Reshaping a minibinder against the sigma factor SigI

The starting design is a 63-residue minibinder with two helices, set against a mostly helical surface of the RNA polymerase sigma factor SigI from Acetivibrio saccincola.

Target: MYPDIINESVEKNKDNEEELAEHRRLELQQLKEQLKEWEIHFFDLIKESPKQESARLMVSQVVRFILSRRGMLEKTKESKTLPMDEIEKYLKIPRKKIETVQKYIIAVLLICTGDFHLIKEHVNFINGM

Starting design: SKKKEWEKEEKELKKAAEKAVDKYEKKKKGGEDDEEIEELEEELDEVIYEYLLLSLRHLLPFL

Structure prediction before any mutation:
Amino acid sequence: MYPDIINESVEKNKDNEEELAEHRRLELQQLKEQLKEWEIHFFDLIKESPKQESARLMVSQVVRFILSRRGMLEKTKESKTLPMDEIEKYLKIPRKKIETVQKYIIAVLLICTGDFHLIKEHVNFINGM
Amino acid sequence: SKKKEWEKEEKELKKAAEKAVDKYEKKKKGGEDDEEIEELEEELDEVIYEYLLLSLRHLLPFL
Repeated sequence: MYPDIINESVEKNKDNEEELAEHRRLELQQLKEQLKEWEIHFFDLIKESPKQESARLMVSQVVRFILSRRGMLEKTKESKTLPMDEIEKYLKIPRKKIETVQKYIIAVLLICTGDFHLIKEHVNFINGM
Repeated sequence: SKKKEWEKEEKELKKAAEKAVDKYEKKKKGGEDDEEIEELEEELDEVIYEYLLLSLRHLLPFL
């Protein structure tokens, strides 16, 4: 680590905070706009966020299933709906359970497969707790 | 203890987000000017974004 770089990083940290806030705002707007294409309101994510570990496991199972099947993500994005028949058939999860977290699953899929680098970096950094 | 800290943080952010939603909806129904509504929407979006980050943090170990 060079001394000049360290000294400038103190000044850069203040500018970096403003830049990160702007990047966060831009990513937020991107996500909001993509969710709007799915007729999902941003505050719906509060209501549908999984509150228990069993629900988090279910969300993870569905996300991994959709991402693991060739062409399924693309078909899901084209139809703007989750593949409920296939989830029910292969994962044995009742449709009504999936519907309680459906909008949240869509948001996770959009984040995982899109250009949401700040969200992904923030979550990975905190996961090391 | 870490689980207890996460649950407390999530509860507080959820409560803040719900309060922000209520504030936004009341102001919008009351016909406040567009600038005030935009400011409230930005505040609401920020709170929801913070909640989402926390929610994703709890989901990640299962992915």

The binder's second helix makes most of the contacts, running from the target's L28 and K32, past F42 and I46, to Y104 and R56. Its first helix lies beside the target's F43, I46 and K51. All structures and effects here come from a model, and none has been checked by experiment. Mutations are always in the binder, and each mutant is compared with the parent sequence, the best design so far.

1. What does K3E+Y49F+Y51H do? K3 has no steady partner, Y49 lies against SigI's R24, L28 and I119, and Y51 against its I46 and S49. Prediction: a much stronger binder is expected, and all three mutations enter the parent sequence. E3 forms a salt bridge with the target's R56, F49 adds target F42 to its contacts, and H51 keeps only I46. Charge pairing and a more hydrophobic side chain at 49 may both contribute.

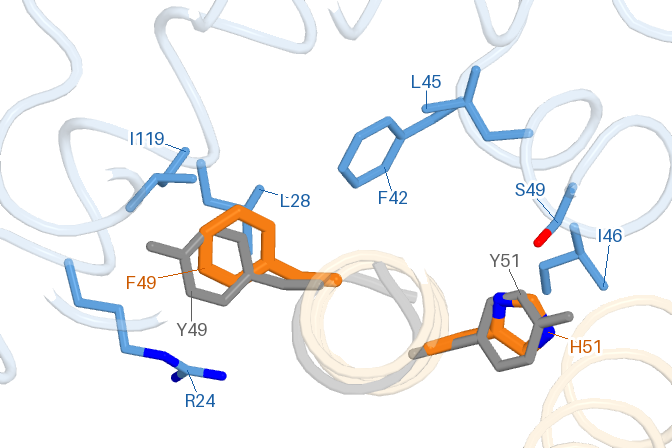
Y49F and Y51H near target L28, F42, I46 and I119, with old side chains gray, new ones orange and target residues blue. Dashes in these pictures mark polar contacts in a single prediction; the text follows the consensus of the predictions, so the two can differ.

2. How does E10L+L53F fare? E10 rests on the target's K51, and L53 on its I119 and H122. Prediction: affinity is predicted to be lower. L10 has no lasting contact, while F53 also reaches target V123. The binder's E46 loses its salt bridge to target R24, perhaps because the bulkier ring nudges the helix.

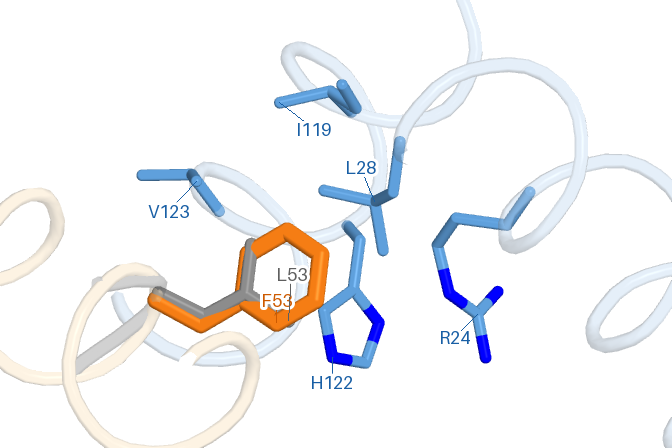
L53F beside target I119, H122 and V123.

3. What about two valines, I48V+L53V? I48 sits among SigI's F42, F43 and I46, and L53 meets its I119 and H122. Prediction: binding is expected to stay about the same, so the parent sequence stands. V48 keeps the same partners, and V53 trades target I119 for V123. Smaller hydrophobic residues seem tolerable here.

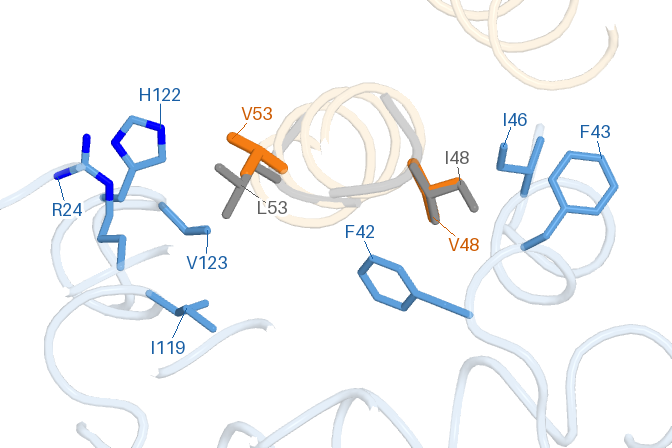
I48V and L53V with target F42, F43, I46, I119, H122 and V123.

4. What follows from E10D+E46L? E10 touches the target's K51, and E46 forms salt bridges with its R24 and R25. Prediction: the pair is expected to hurt badly. D10 only grazes target S49, and L46 only grazes L28. The binder's E50 also lets go of target R24, so leaving these arginines without acidic partners is a likely cost.

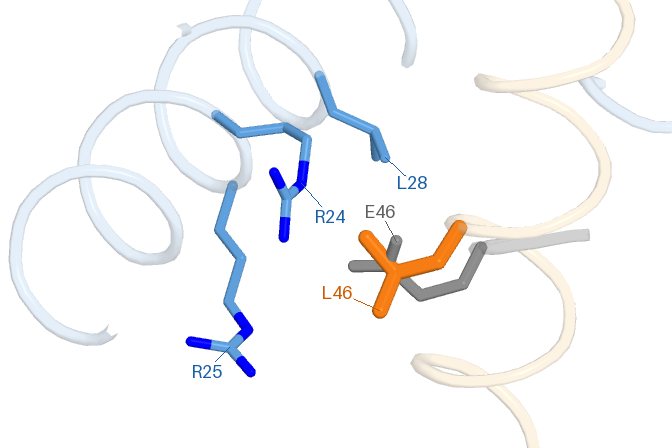
E46L near target R24, R25 and L28.

5. How does E3K+I48V compare? E3 pairs with SigI's R56, though close to its acidic E53, and I48 meets its F42, F43 and I46. Prediction: a weaker binder is expected. V48 holds its contacts, but K3 finds none. Since I48V was tolerated in mutant 3, suspicion falls on the charge reversal.

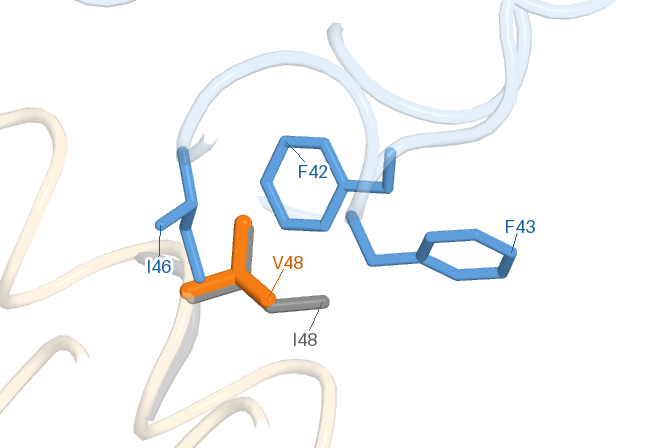
I48V among target F42, F43 and I46.

6. What happens with E3I+L56R+L63A? E3 pairs with the target's R56, binder L56 leans on its V123, and L63 touches its S60 and F125. Prediction: this mutant is far less likely to bind, by the model. It has no reliable placement, so its contacts cannot be read. Putting a charge against a hydrophobic surface at binder position 56 is one plausible cause.

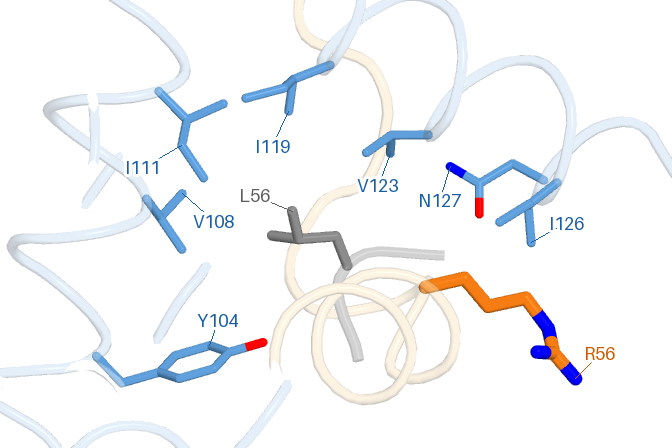
L56R near target V108, I111, I119 and V123.

7. What is the effect of D45I+F49W? D45 forms a salt bridge with SigI's K32 and touches its L28 and F42, while F49 meets its R24, L28, F42 and I119. Prediction: the change is predicted to impair binding severely. I45 keeps only target L28, and W49 loses F42. Binder E41 also parts from target K32, suggesting that the lost charge, the larger ring or both unseat this stretch.

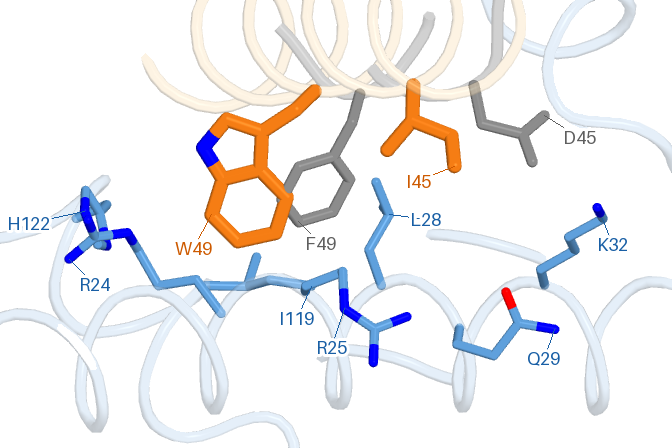
D45I and F49W near target R24, L28, K32 and I119.

8. And D45G+L53V? D45 contacts the target's L28, K32 and F42, and L53 its I119 and H122. Prediction: predicted affinity drops. G45 just brushes target L28, V53 keeps only H122, and binder E41 again loses its salt bridge. L53V was tolerated in mutant 3, which points toward glycine, an uncharged residue that also favors helices poorly.

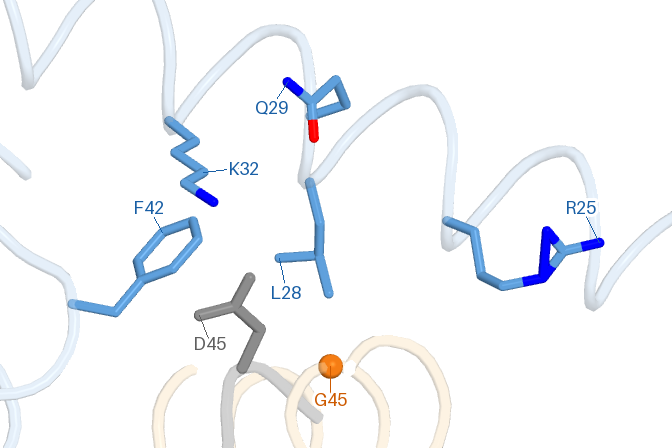
D45G near target L28, K32 and F42.

9. Where does I48F+F49Y lead? Both original residues touch SigI's F42, with I48 also on its F43 and I46, and F49 on its R24, L28 and I119. Prediction: the combination is expected to hurt. F48 has the same partners, but Y49 loses target R24 and F42, and binder D45 slips off F42 too. The added bulk may crowd this patch.

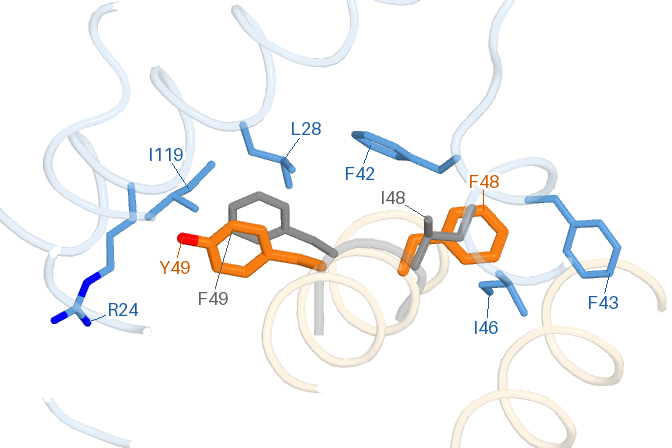
I48F and F49Y around target L28, F42, F43 and I46.

10. What does E50Q+S55P+L59S bring? E50 pairs with the target's R24, S55 hydrogen-bonds to its S49 and Y104, and L59 nestles against its R56, V59 and V108. Prediction: a far weaker binder is expected. The model cannot settle on a bound arrangement. Proline could disrupt the helix, while the other mutations remove a charge and a hydrophobic anchor.

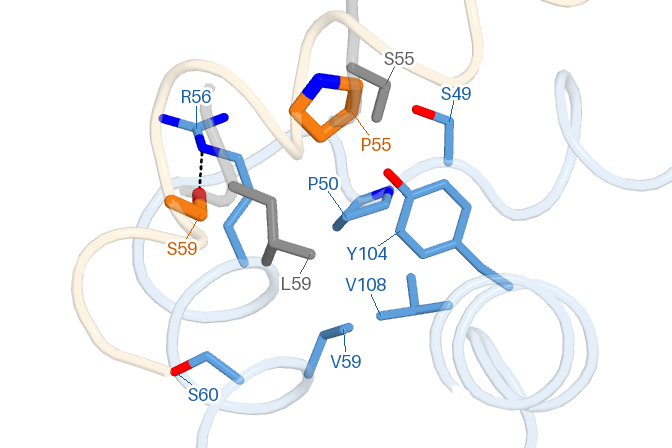
S55P and L59S near target S49, R56, V59, Y104 and V108.

11. How does E42Q+L60F turn out? E42 lies against SigI's R25, and L60 against its N124 and F125. Prediction: it is predicted to improve binding, and both mutations join the parent sequence. Q42 has no steady contact, while F60 settles against target K120 and V123. The ring may cover this surface better, although contacts also shift elsewhere, including loss of binder E3's salt bridge.

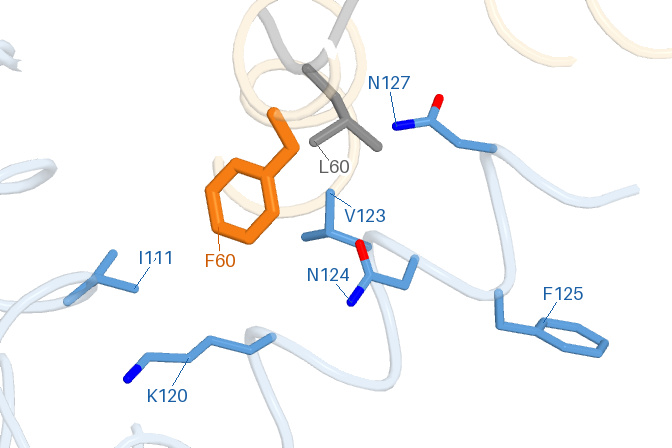
L60F near target K120, V123, N124 and F125.

12. What comes of H51W+L53Q? H51 touches the target's I46, and L53 its I119 and H122. Prediction: predicted affinity is much lower. The binder shifts, with W51 spreading over target L45, I46 and S49, and Q53 hydrogen-bonding to the backbone of target L118, I119 and E121. These new contacts may come at the expense of the overall fit.

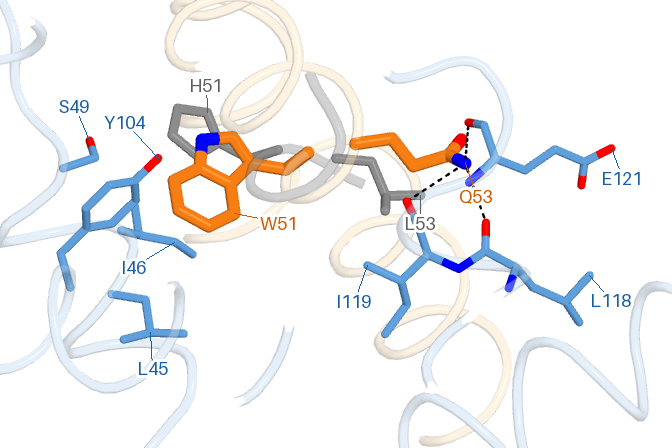
H51W and L53Q with target L45, I46, S49, L118, I119 and E121.

13. Does E5A+E35K+L53T make a difference? Of the three, only L53 steadily touches SigI, at I119 and H122. Prediction: the mutant is less likely to bind, by the model. A5 and K35 stay free of steady contacts, and T53 meets target H122 and V123. Valine was tolerated with those partners, so threonine's polarity may matter, though the other mutations could act indirectly.

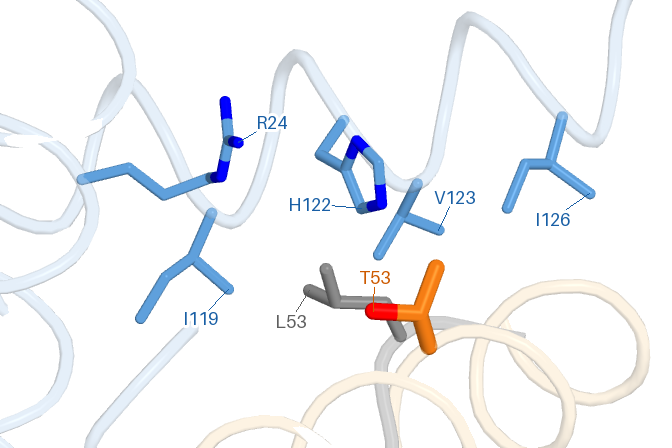
L53T beside target I119, H122 and V123.

14. What about W6F+E10H+L59V? W6 touches the target's I126, E10 skims its R56, and L59 meets its R56, V59, Y104 and V108. Prediction: the trio is expected to hurt. F6 moves to target K51 and R56, and H10 hydrogen-bonds to target S49. V59 loses the target's V59 and V108, so it may be too short for this pocket.

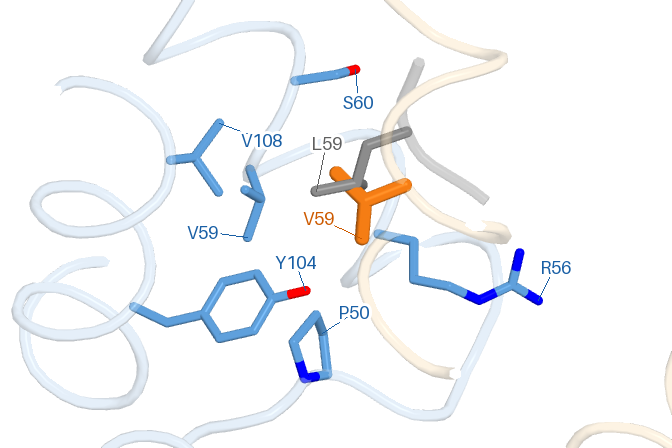
L59V near target R56, V59, Y104 and V108.

15. How does E18I+F60D perform? E18 brushes SigI's I46, and F60 rests on its K120 and V123. Prediction: binding is predicted to weaken. I18 makes only glancing contact with target F43, while D60 keeps V123 and hydrogen-bonds to target N127. That bond probably does not make up for the lost hydrophobic ring.

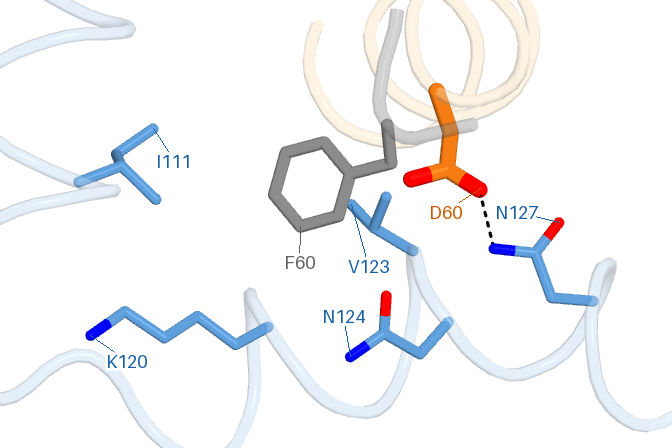
F60D near target K120, V123 and N127.

16. What results from W6F+L40A? W6 touches the target's I126, and L40 has no regular partner. Prediction: a stronger binder is expected, and both mutations pass into the parent sequence. F6 lies against target K51, binder E3 regains its salt bridge to target R56, and A40 stays clear. The smaller ring may seat the first helix better, but W6F was also in the less favorable mutant 14 and cannot take sole credit.

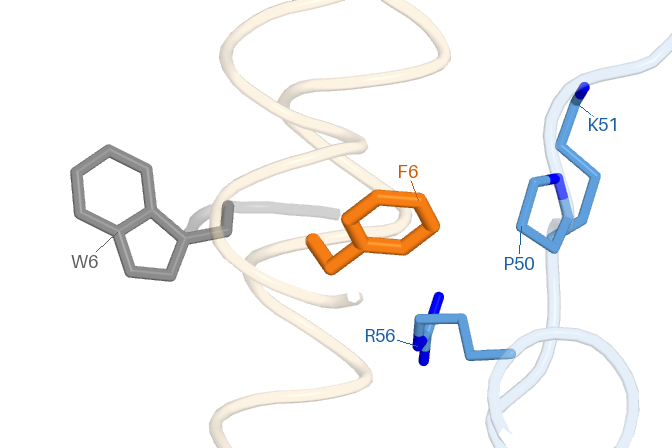
W6F near target P50, K51 and R56, with the old binder overlaid on the new pose.

17. What does E3D+L63Q change? E3 pairs with SigI's R56, and L63 lies against its S60 and V63. Prediction: predicted affinity is lower. D3 loses the salt bridge and sits near the like-charged target E53, while Q63 has no steady contact. Aspartate may be too short, and glutamine too polar.

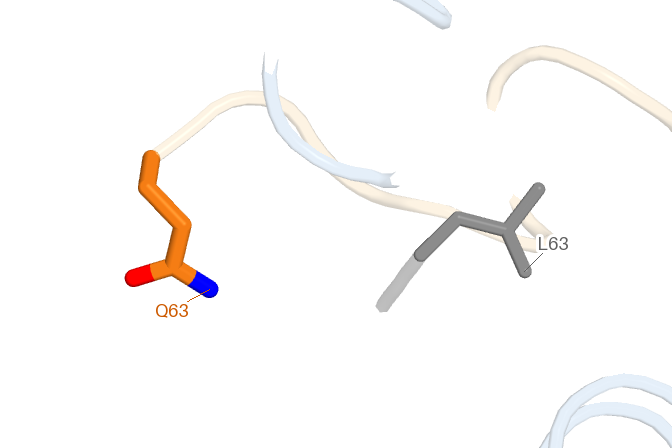
L63Q, with the old binder overlaid on the new pose and no target residue near enough to draw.

18. How about I48F+F62H? I48 touches the target's F42, F43 and I46, and F62 its E53, R56 and L57. Prediction: the pair is predicted to impair binding. H62 hydrogen-bonds to target E53 but leaves R56. F48 keeps its partners, yet binder F49 loses target F42, hinting at crowding as in mutant 9.

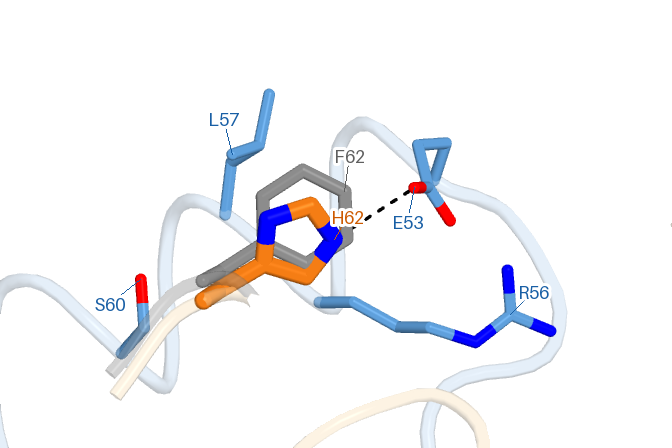
F62H beside target E53, R56 and L57.

19. What happens with L53Q+S55F? L53 touches SigI's I119, and S55 hydrogen-bonds to its Y104. Prediction: this mutant is much less likely to bind, by the model. Q53 bonds to the backbone of target L118, and F55 meets target P50, R56 and Y104 without serine's hydrogen bond. Contacts loosen at binder D45 and I48, possibly because the ring props the helix away, though L53Q is also suspect after mutant 12.

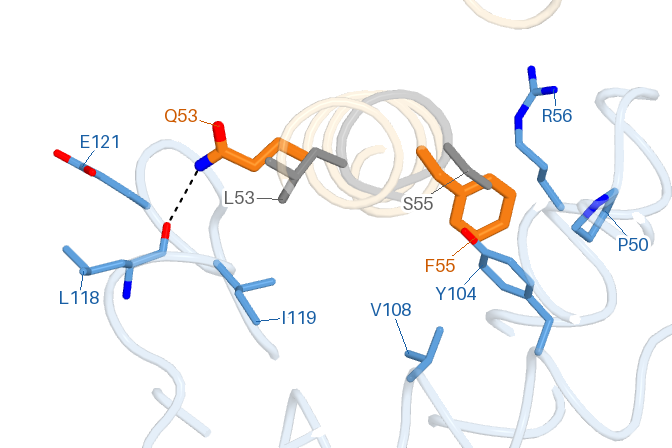
L53Q and S55F near target P50, R56, Y104, L118 and I119.

The best design overall is mutant 16, carrying K3E+W6F+L40A+E42Q+Y49F+Y51H+L60F. Its predicted binding is far better than the starting design's, and its interface is modelled with confidence.

Final design: SKEKEFEKEEKELKKAAEKAVDKYEKKKKGGEDDEEIEEAEQELDEVIFEHLLLSLRHLFPFL

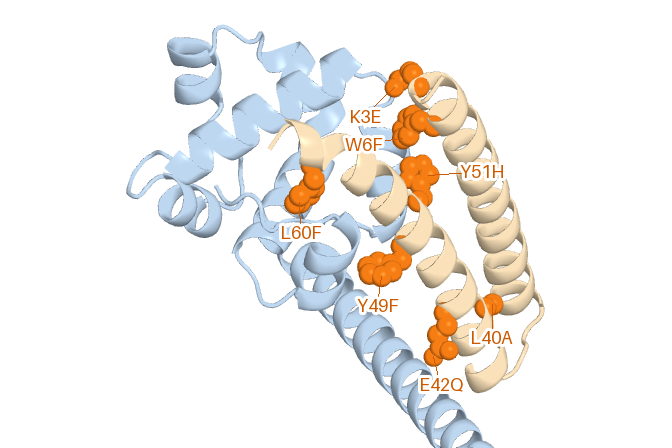
The whole final complex, with the target pale blue, the binder pale orange and side chains that differ from the start as orange spheres.

The predictions favor a hydrophobic second helix edged with acidic residues, though mutations were always made in groups and individual roles are inferred. On the binder, isoleucine or valine at 48 and phenylalanine at 49 suit the target's F42 patch. Leucine, or possibly valine, suits 53, near target I119 and H122. Binder L59 reaches target V59 and V108, F60 covers target V123, and F62 and L63 line the target helix from E53 to V63. A small hydrogen-bonding residue at 55, here serine, suits target Y104.

Around that core, the model favors binder E41 and D45 facing target K32, E46 and E50 facing target R24, and E3 facing target R56, with F6 and E10 beside target K51. It argues against removing the acids at binder positions 3, 45 and 46, placing larger rings at 48, 49, 51 or 55, putting proline in the second helix, or swapping hydrophobic contacts for polar ones, even when a new hydrogen bond appears.